Interviewer: What is the target?

Designer: An interleukin-8-like protein from Elasmobranchii, the sharks and rays; the sequence may be just one domain of it.

Interviewer: And the site?

Designer: A largely hydrophobic surface formed by a helix and neighbouring strands and loops, bordered by charged residues. Every structure and binding effect here is inferred by computation, not observed.

Interviewer: The target sequence is: MNSKITVTVIAFFILYLSPTQCTLTIRSRVEPRCQCINYVSEPINPCRMKDIEILPISPHCSQVEVIITLKDGTKVCVDPEASWVKPMIDRLLVQN

The starting antibody Fv is: VH: EVQLVESGGVLVKPGGSLKLSCAASGFKFNVLDMSWVRQTPEKRLEWVATISFDGTYTYYTDDVKGRFTVSRDNARNNLFLQMSHLRSEDTGIYYCSRLYFTGYLDFWGRGTTLTVSS VL: DIQMTQSPTSLSVSVGETVTITCRISENINKNLAWYQQKEGKSPQLLVYAASRLEDGVPSRFSGSGSGTQYSLKINSLQSEDFGNYYCQHEKNGRLTFGGGTKVEIK

Co-folded model of the target and the binder:
């Protein structure tokens, strides 16, 4: 029937064409000292990322730190003011 | 969309107490630090207080230390400012603001007006 | 502590003119400076962060610049919706400081 075919095709597009093909989570945490020594300056493909951790300014570290865990388990620090970082964080902060 | 809605501002006599509230929605509230900023009748902006994403750290401008307490309820997405020993110079519009990690207020609420007058 | 001096205190200008607002800070800062716009009867809104980066949705006629102790906000070809108050802001060690504001009004 035409309506069943239409519903199946629409459901397939919604599932297959979901804008969240690269699952990536964000959270904040506190550490007793600054964690970052070196920073990666080049943009990283979001699909290689697993999660992003924000370490805000605290009495233990006077600078914000952004730590990305890649899917291979590697952790890298990035400049929180880099032009590619803020838009990515802004999207991850959206609830729902 | 991000929304920040303040409430609780009223007319209070000097020496009085008041608690302001801010309801947050549209973003992961428990990831971000939050700030209170007030605007005087002369249109100056004055930072009042900041609270960390989990409530562990609080920061206050010097003239409110000991009188104001900032707090948050991450289960209900609420930010609060408890004020005591109010003075006429505390009069103004109080804004709830979202503090982006690198020190910028990227979203501001609508404001709630506090008047401290005899 | 940090003192921020914003100038001019007010401007009277016509649509189409170019406006420059300056913010001087009492010590060198590492471009940790933001600009806000407040239209009459509204809350402030972020225009510029990190001294020179435009917030999403801000028209390209706005630009921020500066380094060290002096920073500027420029409005090229001012539009009628640009009238209002402008503020600079700096953050250091969890403390925020605002400039005194600049009122931009119709000539």

How are residues labelled?

Designer: Sequentially along each chain, with H: for heavy, L: for light and no prefix for the target. Each mutant is made from, and compared with, the incumbent, the best design so far.

Interviewer: What happens with H:G26L, in CDR-H1, plus H:R98Y, in CDR-H3?

Designer: The mutant comes out behind in the prediction. The glycine's backbone hydrogen bond to Q95 disappears, leucine only grazes L93 and V94, and tyrosine finds no steady partner. Either replacement could be responsible.

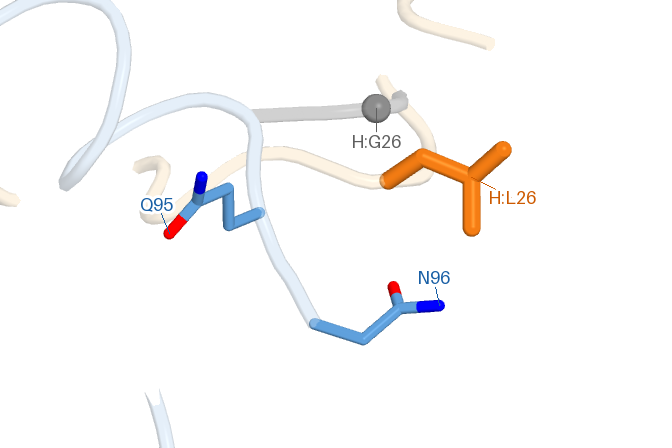
H:G26L near Q95 and N96, with the old side chain gray, the new one orange and target residues blue. The close-ups each come from a single predicted structure, whose polar contacts are dashed; the discussion ignores those that don't recur across predictions.

Interviewer: And H:K28S, in CDR-H1, with the framework replacement L:Y49F?

Designer: That pair comes out far behind. H:K28 originally hydrogen-bonds to the backbone of L92 and L93, while L:Y49 rests against K86. The mutant cannot be placed reliably, so contacts cannot explain the loss.

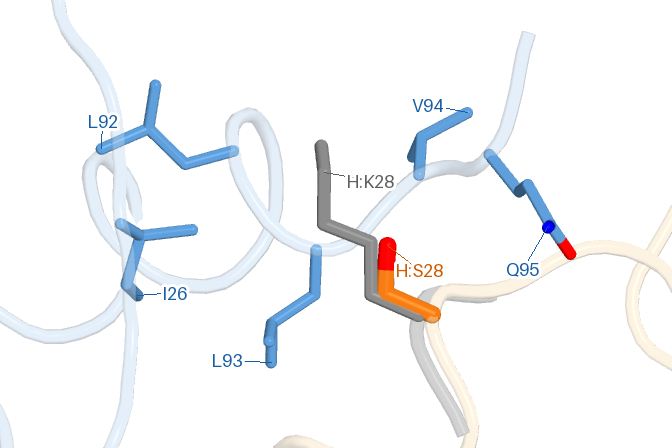
H:K28S laid onto the earlier pose, beside I26 and L92 to Q95.

Interviewer: What about H:F27N, in CDR-H1, and H:Y100F, in CDR-H3?

Designer: The prediction puts them behind. Position H:100 keeps its contacts with K86 and I89, and H:27 stays peripheral, but H:K28 loses its bond to L92. Removing the H:F27 ring may unsettle that loop.

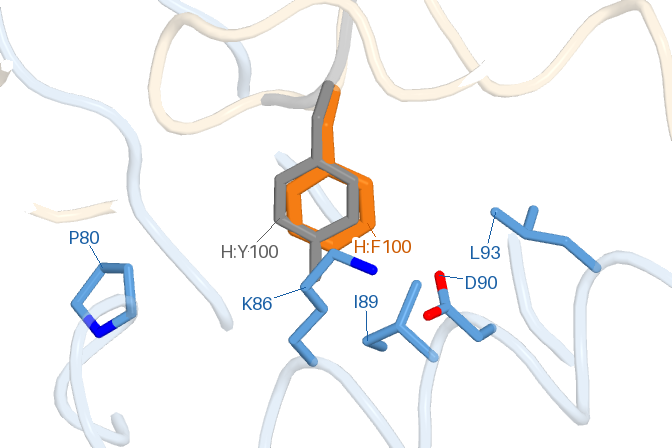
H:Y100F with K86, I89 and D90.

Interviewer: How does L:R53K, in CDR-L2, fare?

Designer: It comes out level and is not kept. Lysine preserves the positive charge and the hydrogen bond to the E81 backbone; the lost contact with S83 seems to matter little.

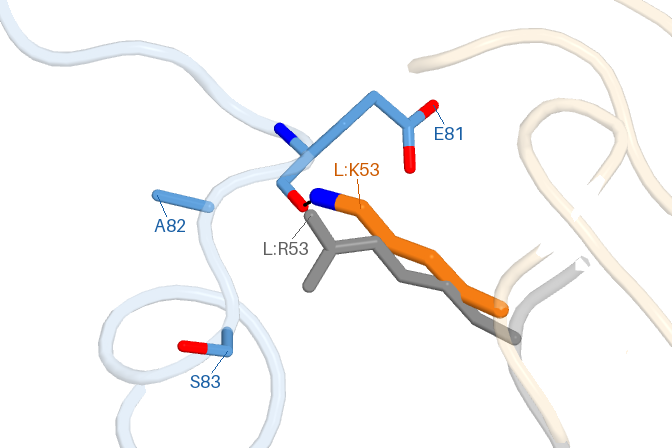
L:R53K beside E81, A82 and S83.

Interviewer: And H:F53A with H:Y57E, both in CDR-H2?

Designer: They come out behind. H:F53 covers S28, R29, V30 and P56, whereas alanine just brushes S28. Glutamate retains the tyrosine's contact with V30 but loses S58, P59 and a hydrogen bond to H60. The broad rings probably cover this surface better.

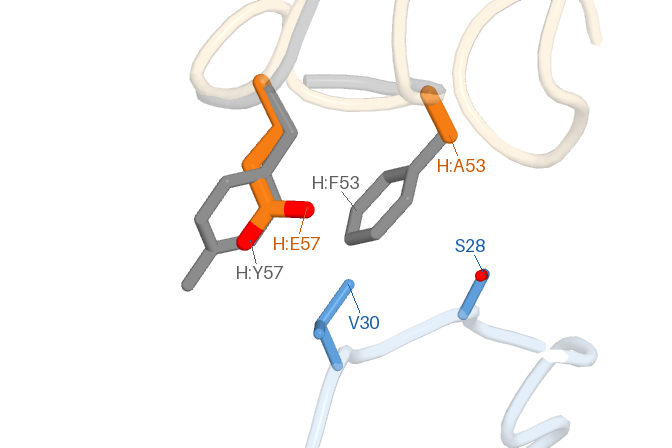
H:Y57E and H:F53A near S28 and V30, with the old binder laid onto the new pose.

Interviewer: What does H:D33H do in CDR-H1?

Designer: It comes out ahead in the prediction and becomes the incumbent. Aspartate hardly reaches P56; histidine lies against it and hydrogen-bonds to the I57 backbone. A ring with a hydrogen-bond donor plausibly suits this spot, even though the bond from H:G26 to Q95 is lost.

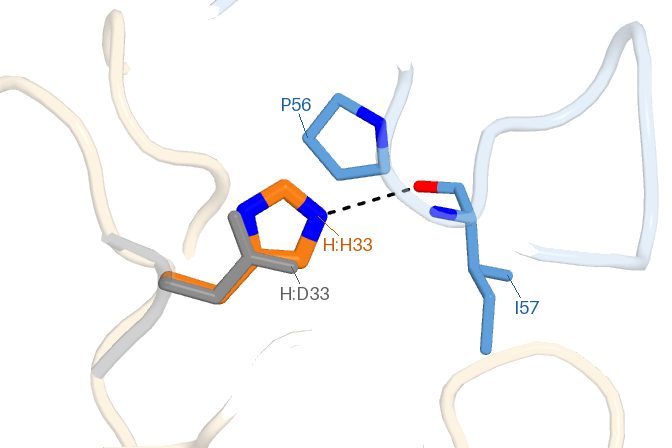
H:D33H beside P56 and I57.

Interviewer: And L:Y49D?

Designer: The prediction is about even, so the incumbent stays. Aspartate gives up the tyrosine's contact with K86 and sits near the like-charged E81. L:R53 may compensate by touching K86 and forming a salt bridge with E81.

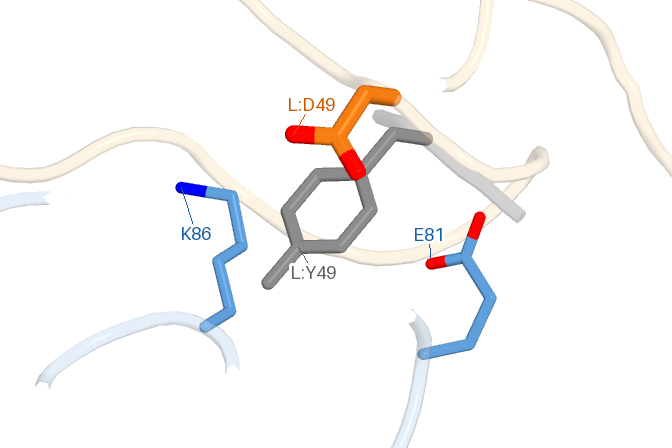
L:Y49D with E81 and K86.

Interviewer: What about H:G26A plus H:Y100D?

Designer: This mutant comes out ahead, and both replacements carry forward. Alanine regains the backbone bond to Q95. Aspartate only skims K86, giving up the tyrosine's contacts with I89 and D90, but neighbouring H:F101 now reaches P80 and K86. That ring may be better seated, though neither replacement can claim the gain alone.

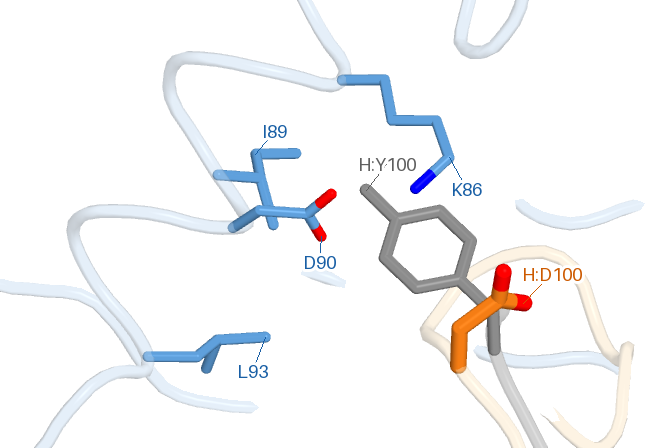
H:Y100D near K86, I89, D90 and L93.

Interviewer: How about H:V31F, in CDR-H1, with H:F53N?

Designer: Together they come out far behind in the prediction. The larger ring at H:31 adds contact with I26, but H:L32 loses L93. Asparagine trades the broad coverage of H:F53 for a hydrogen bond to S28.

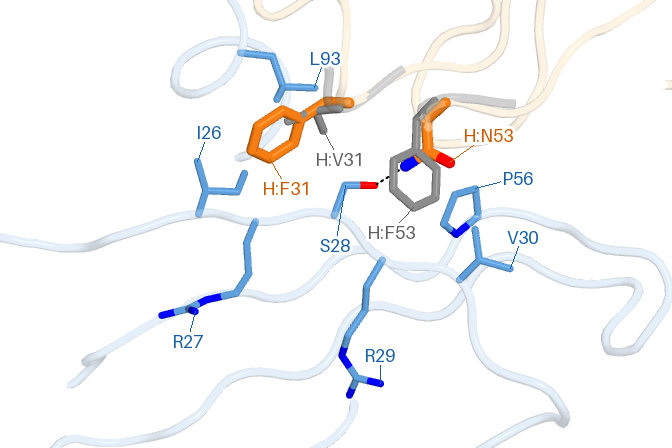
H:V31F and H:F53N amid I26 to V30, P56 and L93.

Interviewer: And H:V31F alone?

Designer: It comes out behind, by less, suggesting that H:F53N adds to the previous loss. Phenylalanine keeps the valine's contacts and reaches I26, but H:K28 loses I26 and H:L32 loses L93. The bulk seems to displace its neighbours.

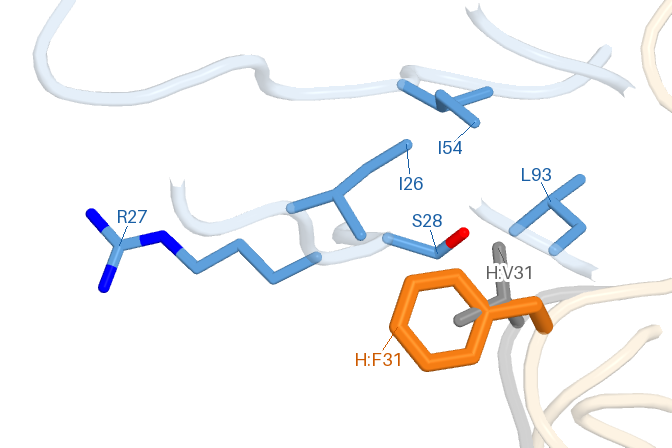
H:V31F with I26, R27, S28 and L93.

Interviewer: What follows from H:F101L, in CDR-H3, and L:E55N, in CDR-L2?

Designer: The prediction places that mutant far behind. H:F101 fills a hollow lined by I54, V66, P80, V85, K86 and I89, and leucine misses V66 and V85. Position L:55 only grazes K86 either way, so I suspect the leucine.

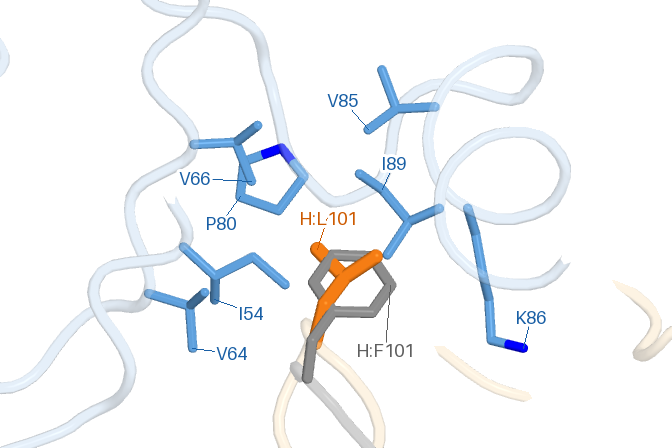
H:F101L among I54, V66, P80, V85, K86 and I89.

Interviewer: And L:E55N with L:N32K, in CDR-L1?

Designer: They come out ahead, giving a new incumbent. Their direct contacts explain little: L:K32 newly brushes S62, and L:N55 still skims K86. Elsewhere, H:D100 gains a salt bridge with K86 and H:Y57 a bond to the I57 backbone, while L:R53 loses its bridge to E81. Removing a competing acid may free K86 for H:D100, but the credit cannot be divided.

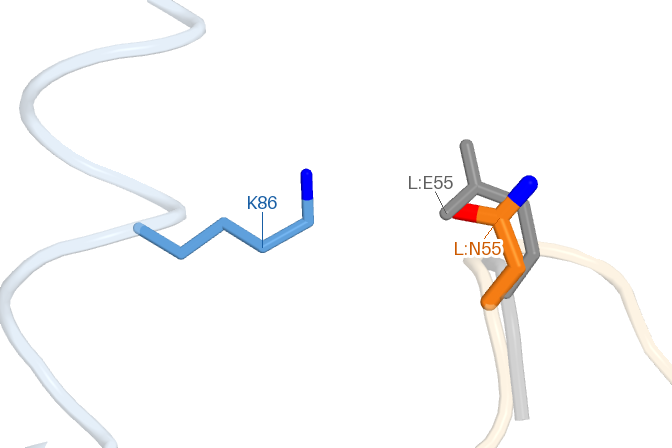
L:E55N beside K86.

Interviewer: What about H:F101L with L:R53N?

Designer: That combination comes out far behind. Leucine touches V64 but loses V66, V85 and K86. Asparagine keeps the arginine's bond to the E81 backbone, so poorer filling of the hollow looks the likelier cause.

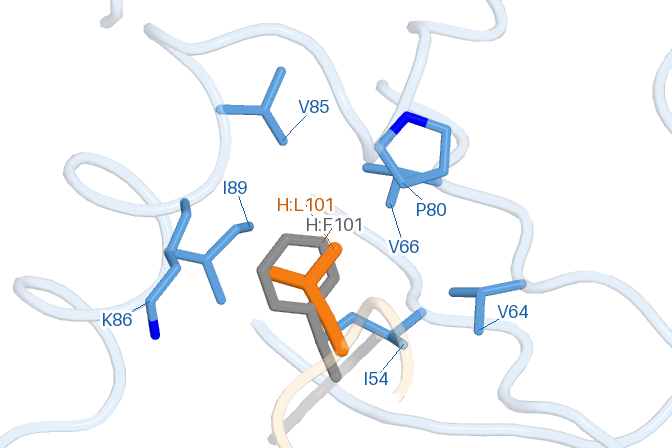
H:F101L with I54, V64, V66, V85 and K86.

Interviewer: And H:T102G plus H:G103R, in CDR-H3?

Designer: In the prediction, these come out far behind. Glycine loses the threonine's contact with V64. Arginine adds a hydrogen bond to the S62 backbone, yet H:F101 slips off I54 and V85. Glycine permits unusual backbone angles, so moving it may reshape the loop.

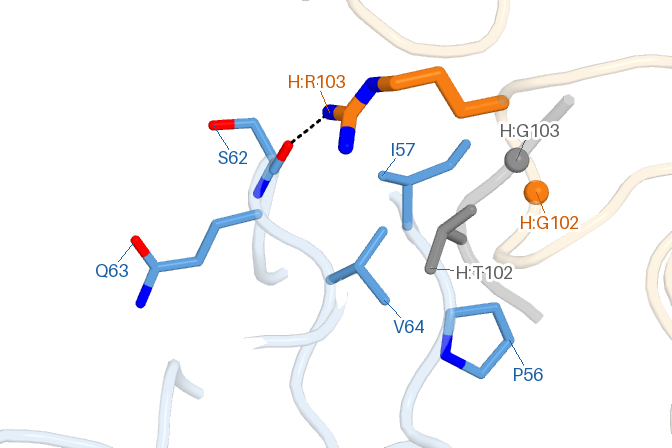
H:T102G and H:G103R near P56, I57 and S62 to V64, with the old binder laid onto the new pose.

Interviewer: What does H:F101L do by itself?

Designer: Alone, it comes out far behind. V66 and V85 are again out of reach, and new contacts from H:T102 and H:Y104 to E81 do not make up for it. Leucine is hydrophobic too, so size and shape appear to matter here.

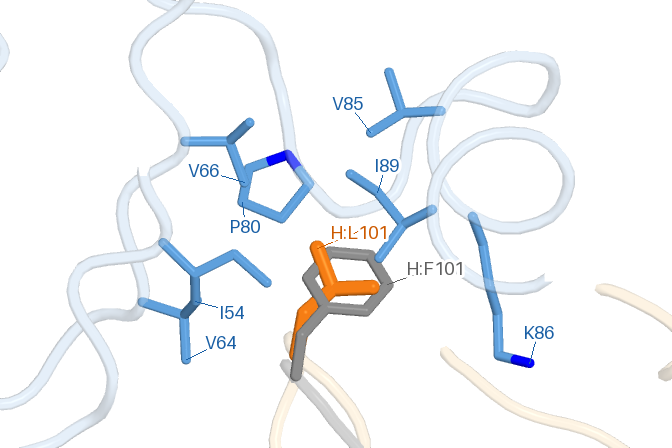
H:F101L beside I54, V66, P80, V85 and I89.

Interviewer: And H:F53N on its own?

Designer: The prediction leaves it far behind. Asparagine hydrogen-bonds to S28 but abandons R29, V30 and P56. As with alanine, lost coverage is the likely cost, though the contacts do not explain why the earlier alanine-containing mutant suffers less.

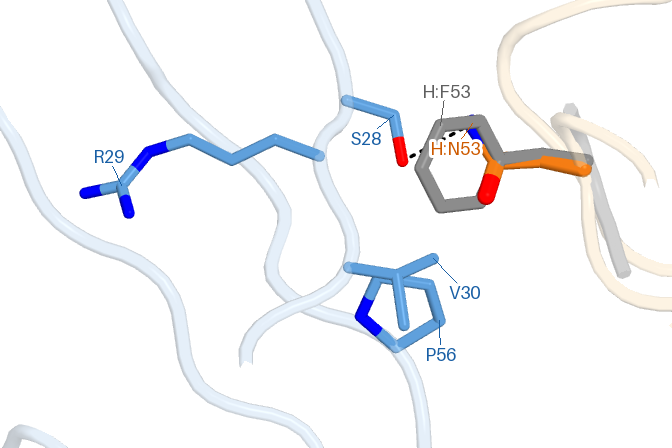
H:F53N with S28, R29, V30 and P56.

Interviewer: How do H:V31F and H:D100Y fare together?

Designer: They come out behind. Phenylalanine reaches I26 and R27 but loses the backbone bond to S28, and H:L32 again leaves L93. Tyrosine exchanges the K86 salt bridge for contact with K86 and a hydrogen bond to D90. Since H:V31F already loses alone, the tyrosine's share is unclear.

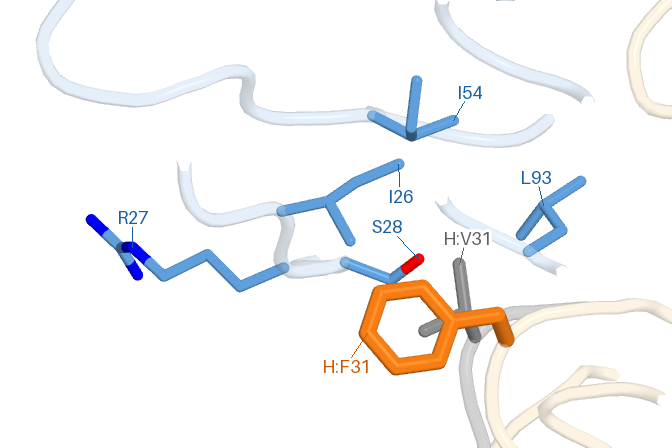
H:V31F near I26, R27, S28 and L93.

Interviewer: And H:S52N, in CDR-H2?

Designer: It comes out level and is not adopted. Serine has no steady contact, and asparagine merely brushes V30. H:Y57 loses S58 and switches its hydrogen bond from I57 to H60, apparently an even exchange.

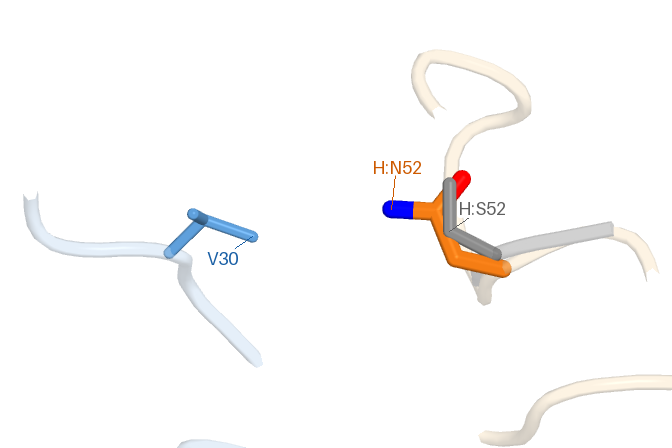
H:S52N beside V30.

Interviewer: Which design is best overall?

Designer: The one carrying H:G26A, H:D33H, H:Y100D, L:N32K and L:E55N. It comes out far ahead of the start in the prediction, with a confidently modelled interface. Its sequence is: VH: EVQLVESGGVLVKPGGSLKLSCAASAFKFNVLHMSWVRQTPEKRLEWVATISFDGTYTYYTDDVKGRFTVSRDNARNNLFLQMSHLRSEDTGIYYCSRLDFTGYLDFWGRGTTLTVSS VL: DIQMTQSPTSLSVSVGETVTITCRISENINKKLAWYQQKEGKSPQLLVYAASRLNDGVPSRFSGSGSGTQYSLKINSLQSEDFGNYYCQHEKNGRLTFGGGTKVEIK

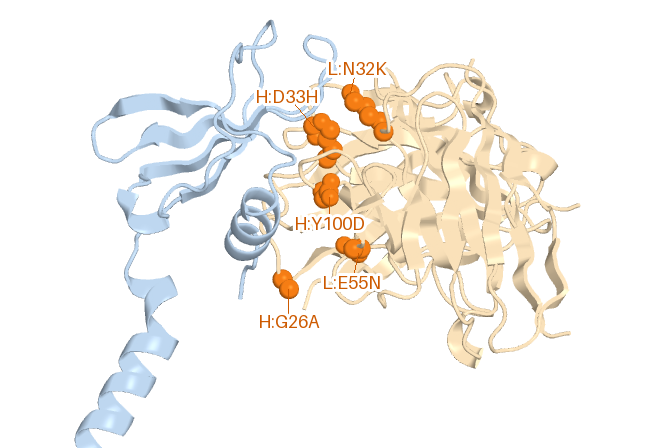
The final complex, with the target pale blue, the binder pale orange and side chains that differ from the start as orange spheres.

Interviewer: So what does this target want from a binder?

Designer: Most clearly, the predictions favor large aromatic rings at H:101, in the hollow by V66 and V85, and at H:53, across S28 to V30 and P56. They also favor histidine at H:33, against P56 and I57, and compact valine at H:31, letting H:L32 share L93.

With less certainty, since these positions change only in pairs, they favor a small residue at H:26, lysine at H:28, tyrosine at H:57, and aspartate at H:100 facing K86, alongside neutral L:N55 and positive L:K32. L:49, L:53 and H:52 tolerate the single replacements tried.

They argue against shrinking either key ring, adding bulk at H:31, or replacing H:T102 and H:G103 with glycine and arginine. A new hydrogen bond at the edge does not appear to repay lost hydrophobic contact at the centre.